The binder covers a surface of a family IF HAD hydrolase from Enterobacteriaceae that is made up of several strands and the helices and loops around them. The binder is a 65-residue minibinder. All structures here are modelled, and each mutation's effect comes from comparing predicted interfaces, with nothing measured.

Target sequence: MTAFPVVHARLTGYLTSTDADVWLITGSPQSLVEQVYFDTPWLPRVNVIASKMARRYGGWVLTLRCLGHEKVVQLEEKIGAPLRLYSGYSDSEQDNPLLCFCQHRWRVTPQGDLHQLE

Starting binder: MKPELVHEDEDYITYRVPEDDEEAKRELVERAKEHLGRDPPSLRLDGFILVLPKEPDFIIVVRRR

Co-folded model of the target and the binder:
Amino acid sequence: MTAFPVVHARLTGYLTSTDADVWLITGSPQSLVEQVYFDTPWLPRVNVIASKMARRYGGWVLTLRCLGHEKVVQLEEKIGAPLRLYSGYSDSEQDNPLLCFCQHRWRVTPQGDLHQLE
Amino acid sequence: MKPELVHEDEDYITYRVPEDDEEAKRELVERAKEHLGRDPPSLRLDGFILVLPKEPDFIIVVRRR
């Protein structure tokens, strides 16, 4: 199980709701997210936006760095602007640009606890 | 034997291991586990390259319609 067990419990509630959709947005490469969580029951029901890599010049390069404000840009491309989000759960202050669009904001600790942000 | 650091910038670090170096592959998996905070059931290195953000970076948002 992930380091976000409390978030997982809350995701289950939203995933059974007909009026909500859930997005996971990460700076990790897409393939890494898929390989780490391939056996996680909730992942197929979550919309994922991740960093992208492409094969260039005989190697791999990042073609999208999904960090900070870029998370806002990428989500807006998928669901339109302006963003109106119900809640956000983040383990990093780097995500504050996206969290600012959430009515209810939560910090996830390394131990998996949730602390509401003002 | 150790994973080779092939690139590092402000936000990302990239490691590579030789295809035939199982010990280096295991070490790279351990770095990925520490970074992601879990033991993945199967972690495959994409071309024996691991690209990690320097800080764990994971946000979930919920939209209600």

Mutations are always in the binder, and each round is compared with the best design so far, initially the starting one.

Problem: In round 1, what do Y12->H, P41->F, I59->M and R63->K do together?

Solution: They are expected to hurt. The original residues reach widely separated sites, including target S51, F38, I25 and D21, respectively. The mutant has no reliable pose, so no single cause can be identified.

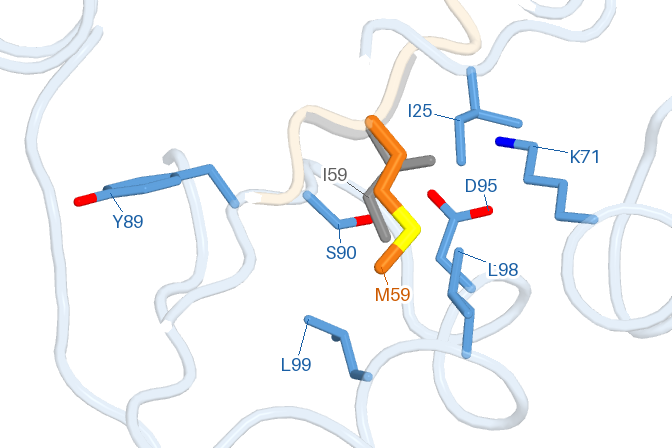
I59->M near target I25, K71 and L98, with the old side chain gray, the new one orange and target residues blue. Each close-up shows one of several predicted models, with close polar atoms joined by dashes; the description keeps to bonds found in a majority of the models.

Problem: Round 2 tries L52->Y in strand 3, I60->F and V62->P in strand 4, and terminal R65->P. What follows?

Solution: This set is expected to hurt, and cannot be placed confidently. Binder V62 makes backbone hydrogen bonds with target Y86 and S87. Proline lacks an amide hydrogen, so it may disrupt that pairing.

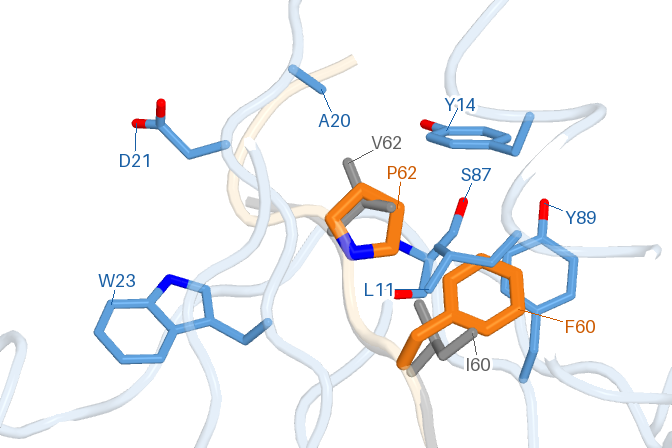
I60->F and V62->P near target L11, Y14, S87 and Y89.

Problem: How does round 3 fare with Y12->D, G47->M, V62->A and R63->Q?

Solution: It is expected to hurt badly. No dependable pose emerges, but the mutations remove a ring lying on target L62 and L67, shrink the side chain against target Y14, and take away the charge paired with target D21.

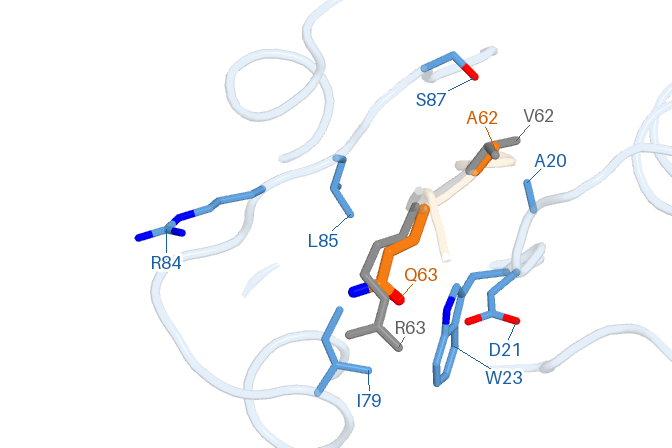
R63->Q and V62->A near target D21, W23 and S87.

Problem: What does L36->F, in the binder's helix 1, do in round 4?

Solution: It is expected to help, and is kept. Like leucine, phenylalanine rests on target L32 and V36, and its broader ring may cover this nonpolar helix face better. Elsewhere, binder I60 gains packing against target Y89.

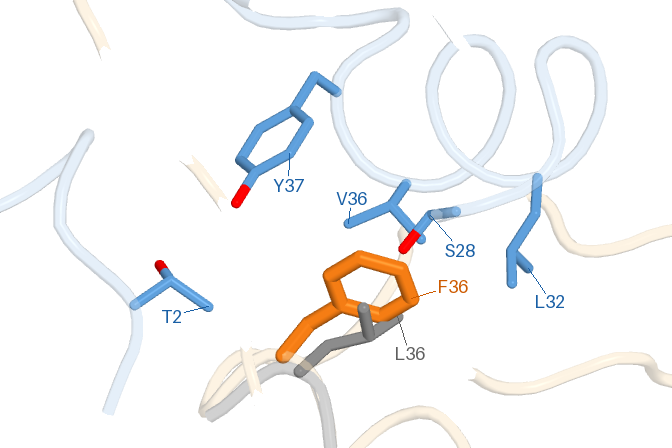
L36->F near target L32, V36 and Y37.

Problem: Round 5 makes I59->A in strand 4. What is the effect?

Solution: The mutation is expected to help, and carries forward. Alanine keeps the backbone hydrogen bond to target I25 but gives up isoleucine's packing on target I25, K71, S90, D95, L98 and L99. Lost contacts do not explain a gain, though a small residue might let the strand settle more easily.

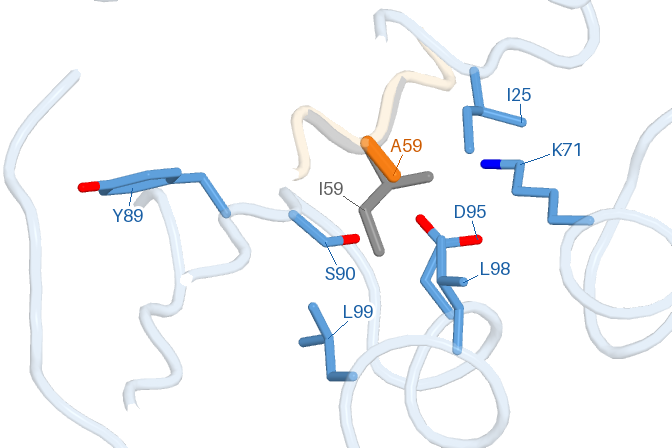
I59->A near target I25, K71, D95 and L98.

Problem: What comes of R38->K, in a binder loop, in round 6?

Solution: Expect it to hurt greatly. Arginine forms a salt bridge with target D39 and a hydrogen bond to the backbone of target V36. Lysine has the same charge yet holds no lasting contact here, and binder R44 and D46 also lose their hold on target Q35 and W60.

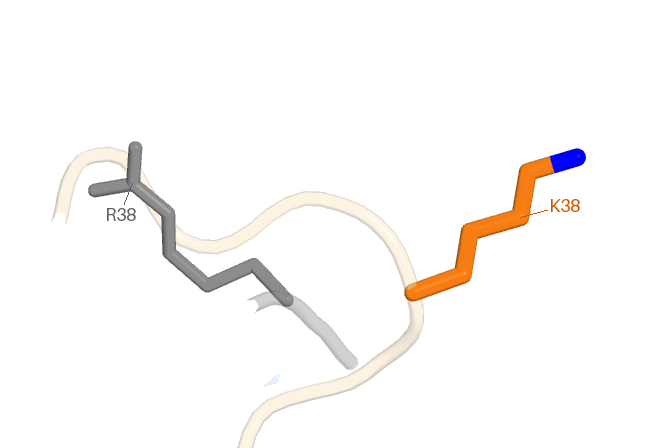
R38->K, with the old binder laid onto the new pose.

Problem: Round 7 combines K33->R in helix 1 with R38->K, P40->V and F58->G in loops. What happens?

Solution: Together they are expected to help, and all four stay. Binder K38 now reaches target D39 and V36, so lysine's fit apparently depends on its surroundings. Binder V40 takes over proline's contact with target V36, while position 33 stays off the interface. Glycine at 58 gives up the ring's packing on target V7, D91 and others. No one mutation can take the credit.

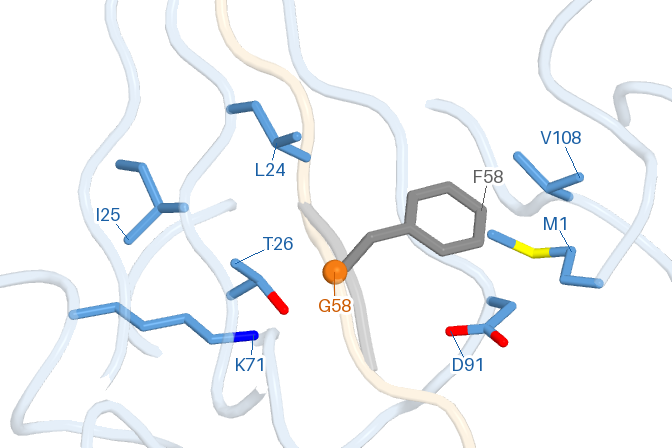
F58->G near target L24, T26 and D91.

Problem: In round 8, how do H35->L, V51->Y, G58->Q and R65->H fare?

Solution: They are expected to hurt. Binder Y51, in strand 3, trades target P29 for W60 and V61. Binder Q58 and H65 add hydrogen bonds to target Y37 and D21, respectively, while L35 makes no stable contact. The added bonds leave the decline unexplained.

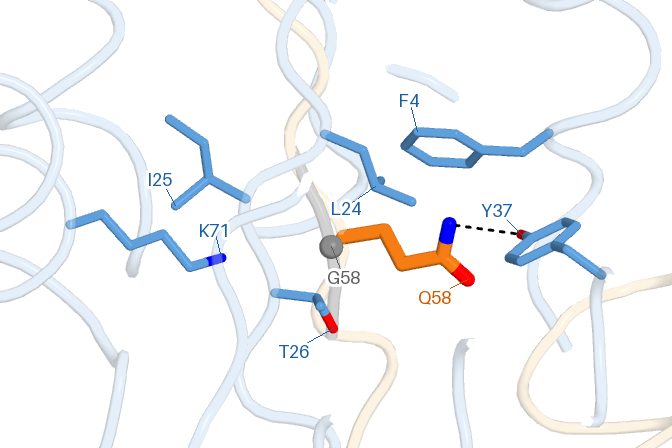
G58->Q near target F4, L24 and Y37.

Problem: Round 9 makes only Y12->Q, in strand 2. What is the result?

Solution: It is expected to hurt severely, and leaves no trustworthy pose. Tyrosine hydrogen-bonds to target S51 and the G27 backbone while packing against target L62, R65 and L67. Glutamine can form hydrogen bonds, but probably cannot replace the ring's shape and reach.

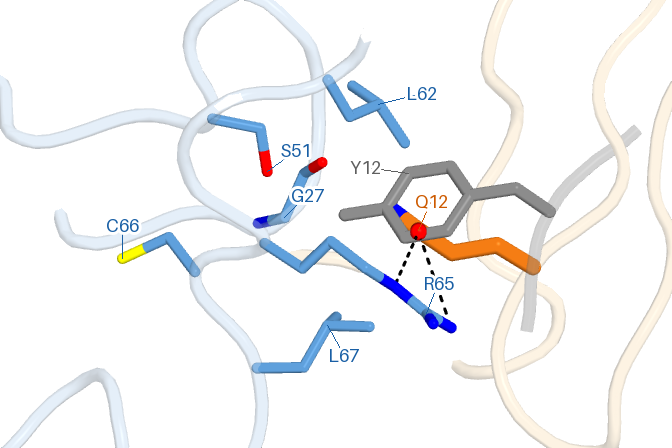
Y12->Q near target G27, S51, L62 and L67.

Problem: What do V40->F, L50->F, A59->S and R63->I do in round 10?

Solution: The group is expected to hurt considerably. The phenylalanines keep the old partners, target V36 and L32, and binder S59 adds hydrogen bonds to target K71 and D95. Binder I63 gains packing on target W23 but loses the salt bridge to target D21, one plausible cost.

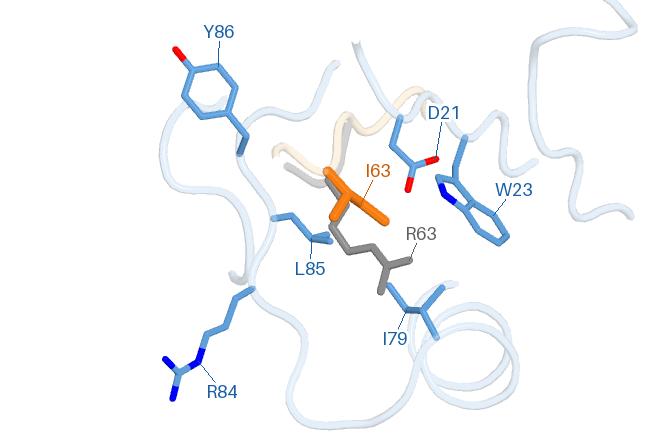
R63->I near target D21, W23 and I79.

Problem: Round 11 brings L43->Y, P53->S, I60->W and R63->H. How does it turn out?

Solution: Expect these to hurt a lot. Binder W60 reaches further into a largely nonpolar pocket, adding target L11, W42 and V46 among others. However, binder position 43 loses target L32 and Q35, position 53 loses target G27 and S28, and position 63 loses its salt bridge. These losses may outweigh the packing, or tryptophan may crowd the pocket.

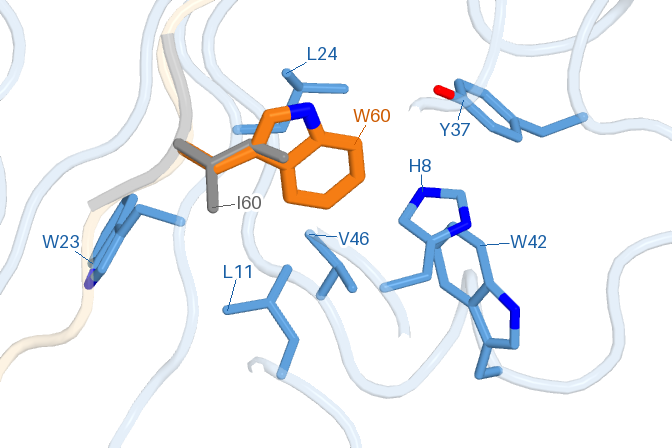
I60->W near target L11, L24, W42 and V46.

Problem: In round 12, what does G58->Q do by itself?

Solution: It is expected to hurt. Where glycine only brushes the surface, glutamine packs on target F4 and hydrogen-bonds to target Y37. Neighboring binder D57 loses its salt bridge to target K71 and its backbone bond to target T26, suggesting that the loop shifts unfavorably.

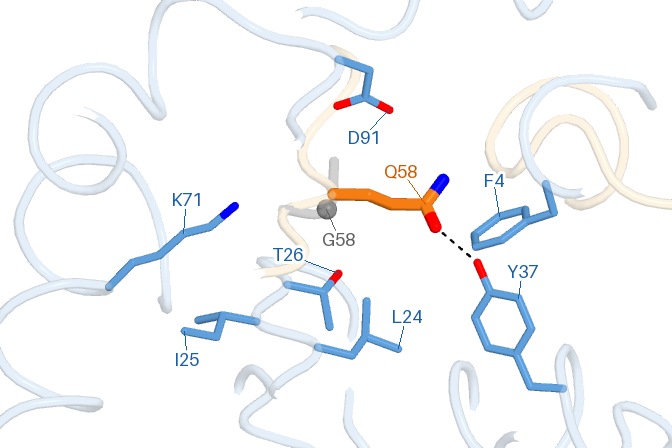
G58->Q near target F4, T26, Y37 and K71.

Problem: Round 13 tries F36->I in helix 1. What changes?

Solution: This is expected to hurt substantially. Isoleucine still touches target L32 and V36 but no longer S28, and binder L43 and L50 both lose target L32. The ring may help organize this nonpolar cluster better than an aliphatic side chain can.

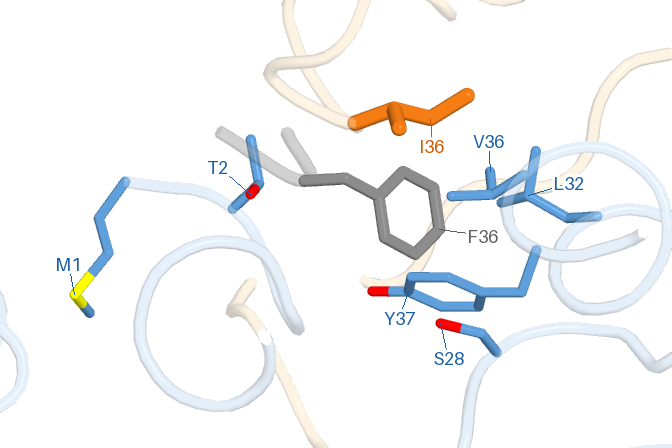
F36->I near target S28, L32 and V36.

Problem: How do H7->E, K38->R, G58->F and A59->I fare in round 14?

Solution: They are expected to hurt markedly. Binder R38 adds a hydrogen bond to target T40, F58 packs on target L24 and T26, and I59 regains its former partners. Position 7 stays away from the target. Contacts alone do not account for this, although round 5 also favors less bulk at 59.

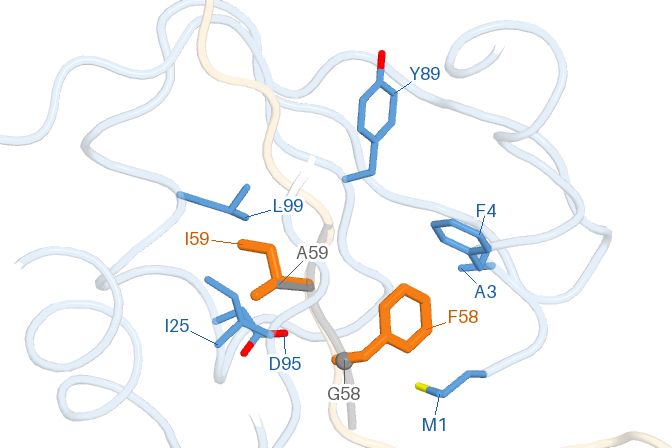
A59->I and G58->F near target F4, I25 and D95.

Problem: Round 15 combines Y12->L, F36->T, V51->P and P53->L. What follows?

Solution: The combination is expected to hurt heavily. Binder L12 lacks tyrosine's hydrogen bonds, T36 loses target S28 and L32, and P51 loses target P29 and M53. Binder L53 keeps proline's partners. Thinner contact across several sites is the likely reason.

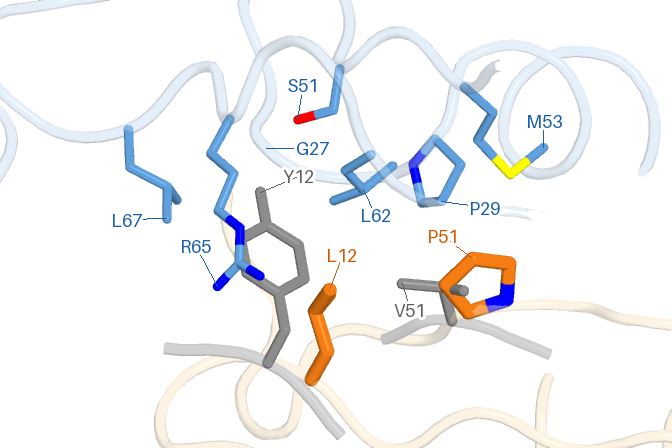
Y12->L and V51->P near target P29, S51, M53 and L62.

Problem: What is the effect of K38->R, A59->I, V62->I and R63->D in round 16?

Solution: They are expected to hurt. Binder I59 and I62 add packing, the latter on target V22 and Y86, and R38 keeps the salt bridge to target D39. Binder D63, however, puts a negative charge beside target D21. That repulsion and the bulk at 59 could both contribute.

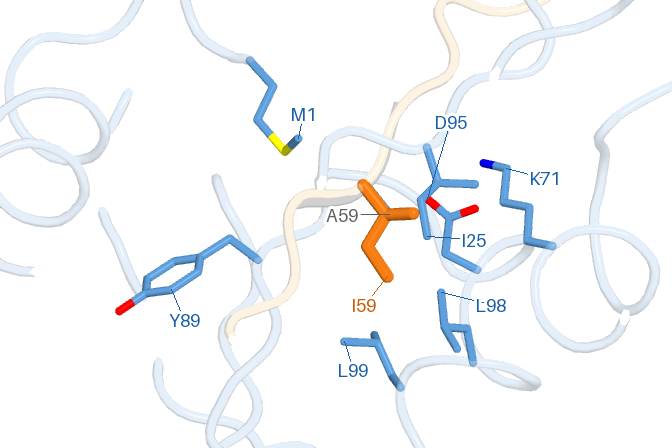
A59->I near target I25, K71 and L98.

Problem: Round 17 makes G47->A in the loop before strand 3. What does it do?

Solution: It is expected to hurt sharply. Glycine only grazes target W60, and alanine has no lasting contact. Binder D46 also loses target W60, and binder L43 loses target L32. The loop may need a backbone shape that glycine adopts most easily.

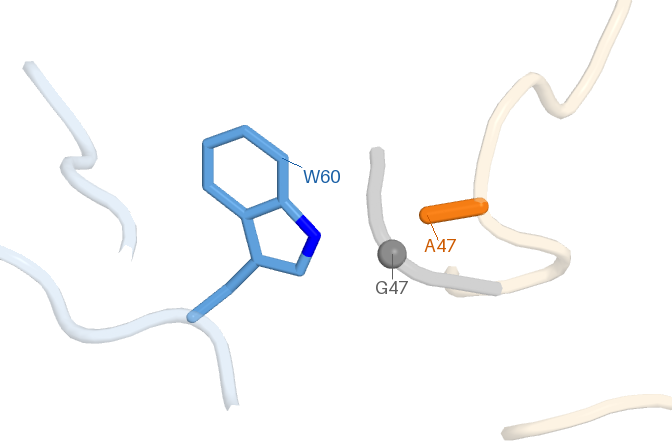
G47->A near target W60.

Problem: In round 18, what comes of P18->D, A32->V, R44->D and D46->E?

Solution: They are expected to help, and all are retained. Binder V32, in helix 1, makes a new nonpolar contact with target L32. In the loops, binder D44 keeps the backbone bond to target Q35, E46 stays on target W60 but loses the hydrogen bond to target S31, and D18 remains off the interface. Valine is a plausible contributor, but is not tested alone.

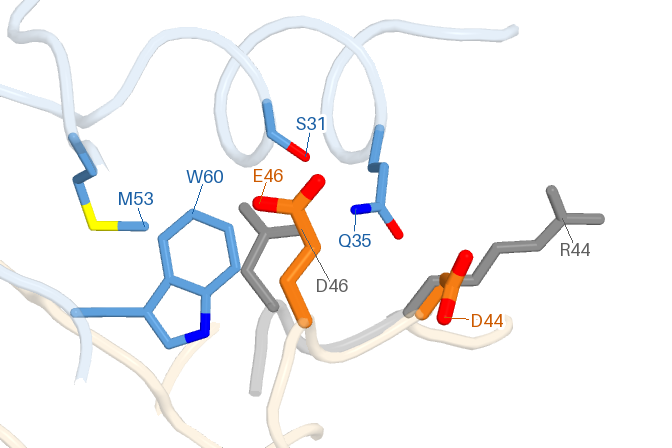
D46->E and R44->D near target S31, Q35 and W60.

Problem: Round 19 tries F36->Y, L43->Y, V51->Y and G58->Q. How does it fare?

Solution: Expect the set to hurt greatly. Binder Y36 gains a hydrogen bond to target S28 but loses packing on target Y37, Y43 keeps leucine's partners, and Y51 again leaves target P29. Binder Q58, unfavorable alone in round 12, again bonds to target Y37. The contacts do not explain so large a drop.

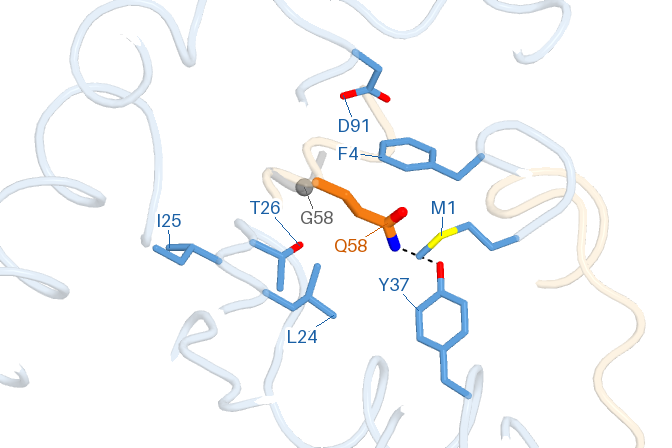
G58->Q near target F4, L24 and Y37.

The best design overall comes from round 18 and includes the mutations of rounds 4, 5 and 7. Its interface is confidently modelled and predicted to be far better than the starting one.

Final binder: MKPELVHEDEDYITYRVDEDDEEAKRELVERVREHFGKDVPSLDLEGFILVLPKEPDGAIVVRRR

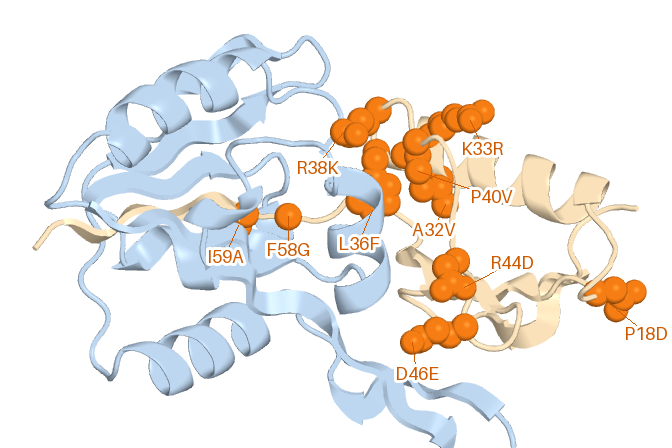
The final complex, with the target pale blue, the binder pale orange and side chains that differ from the start as orange spheres.

The predictions favor a binder whose residues 59 to 63 pair through the backbone with target D21, W23 and I25 on one side and Y86, S87 and Y89 on the other. Along this strand they favor alanine at 59, and the best design keeps branched nonpolar residues at 60 to 62 and arginine at 63, facing target D21.

Away from the strand, the modelled interface relies on tyrosine at binder position 12 and on phenylalanine at 36, which joins binder V32, L43 and L50 around target L32. A positive residue at 38 meets target D39, though lysine works only in some contexts. Glycine is favored at 47, and over glutamine at 58. The predictions argue against replacing the rings at 12 and 36 with aliphatic or polar side chains, and against adding bulk at 47 or 59. Proline within the paired strand and a negative charge at 63 also look risky, though both appear only alongside other mutations.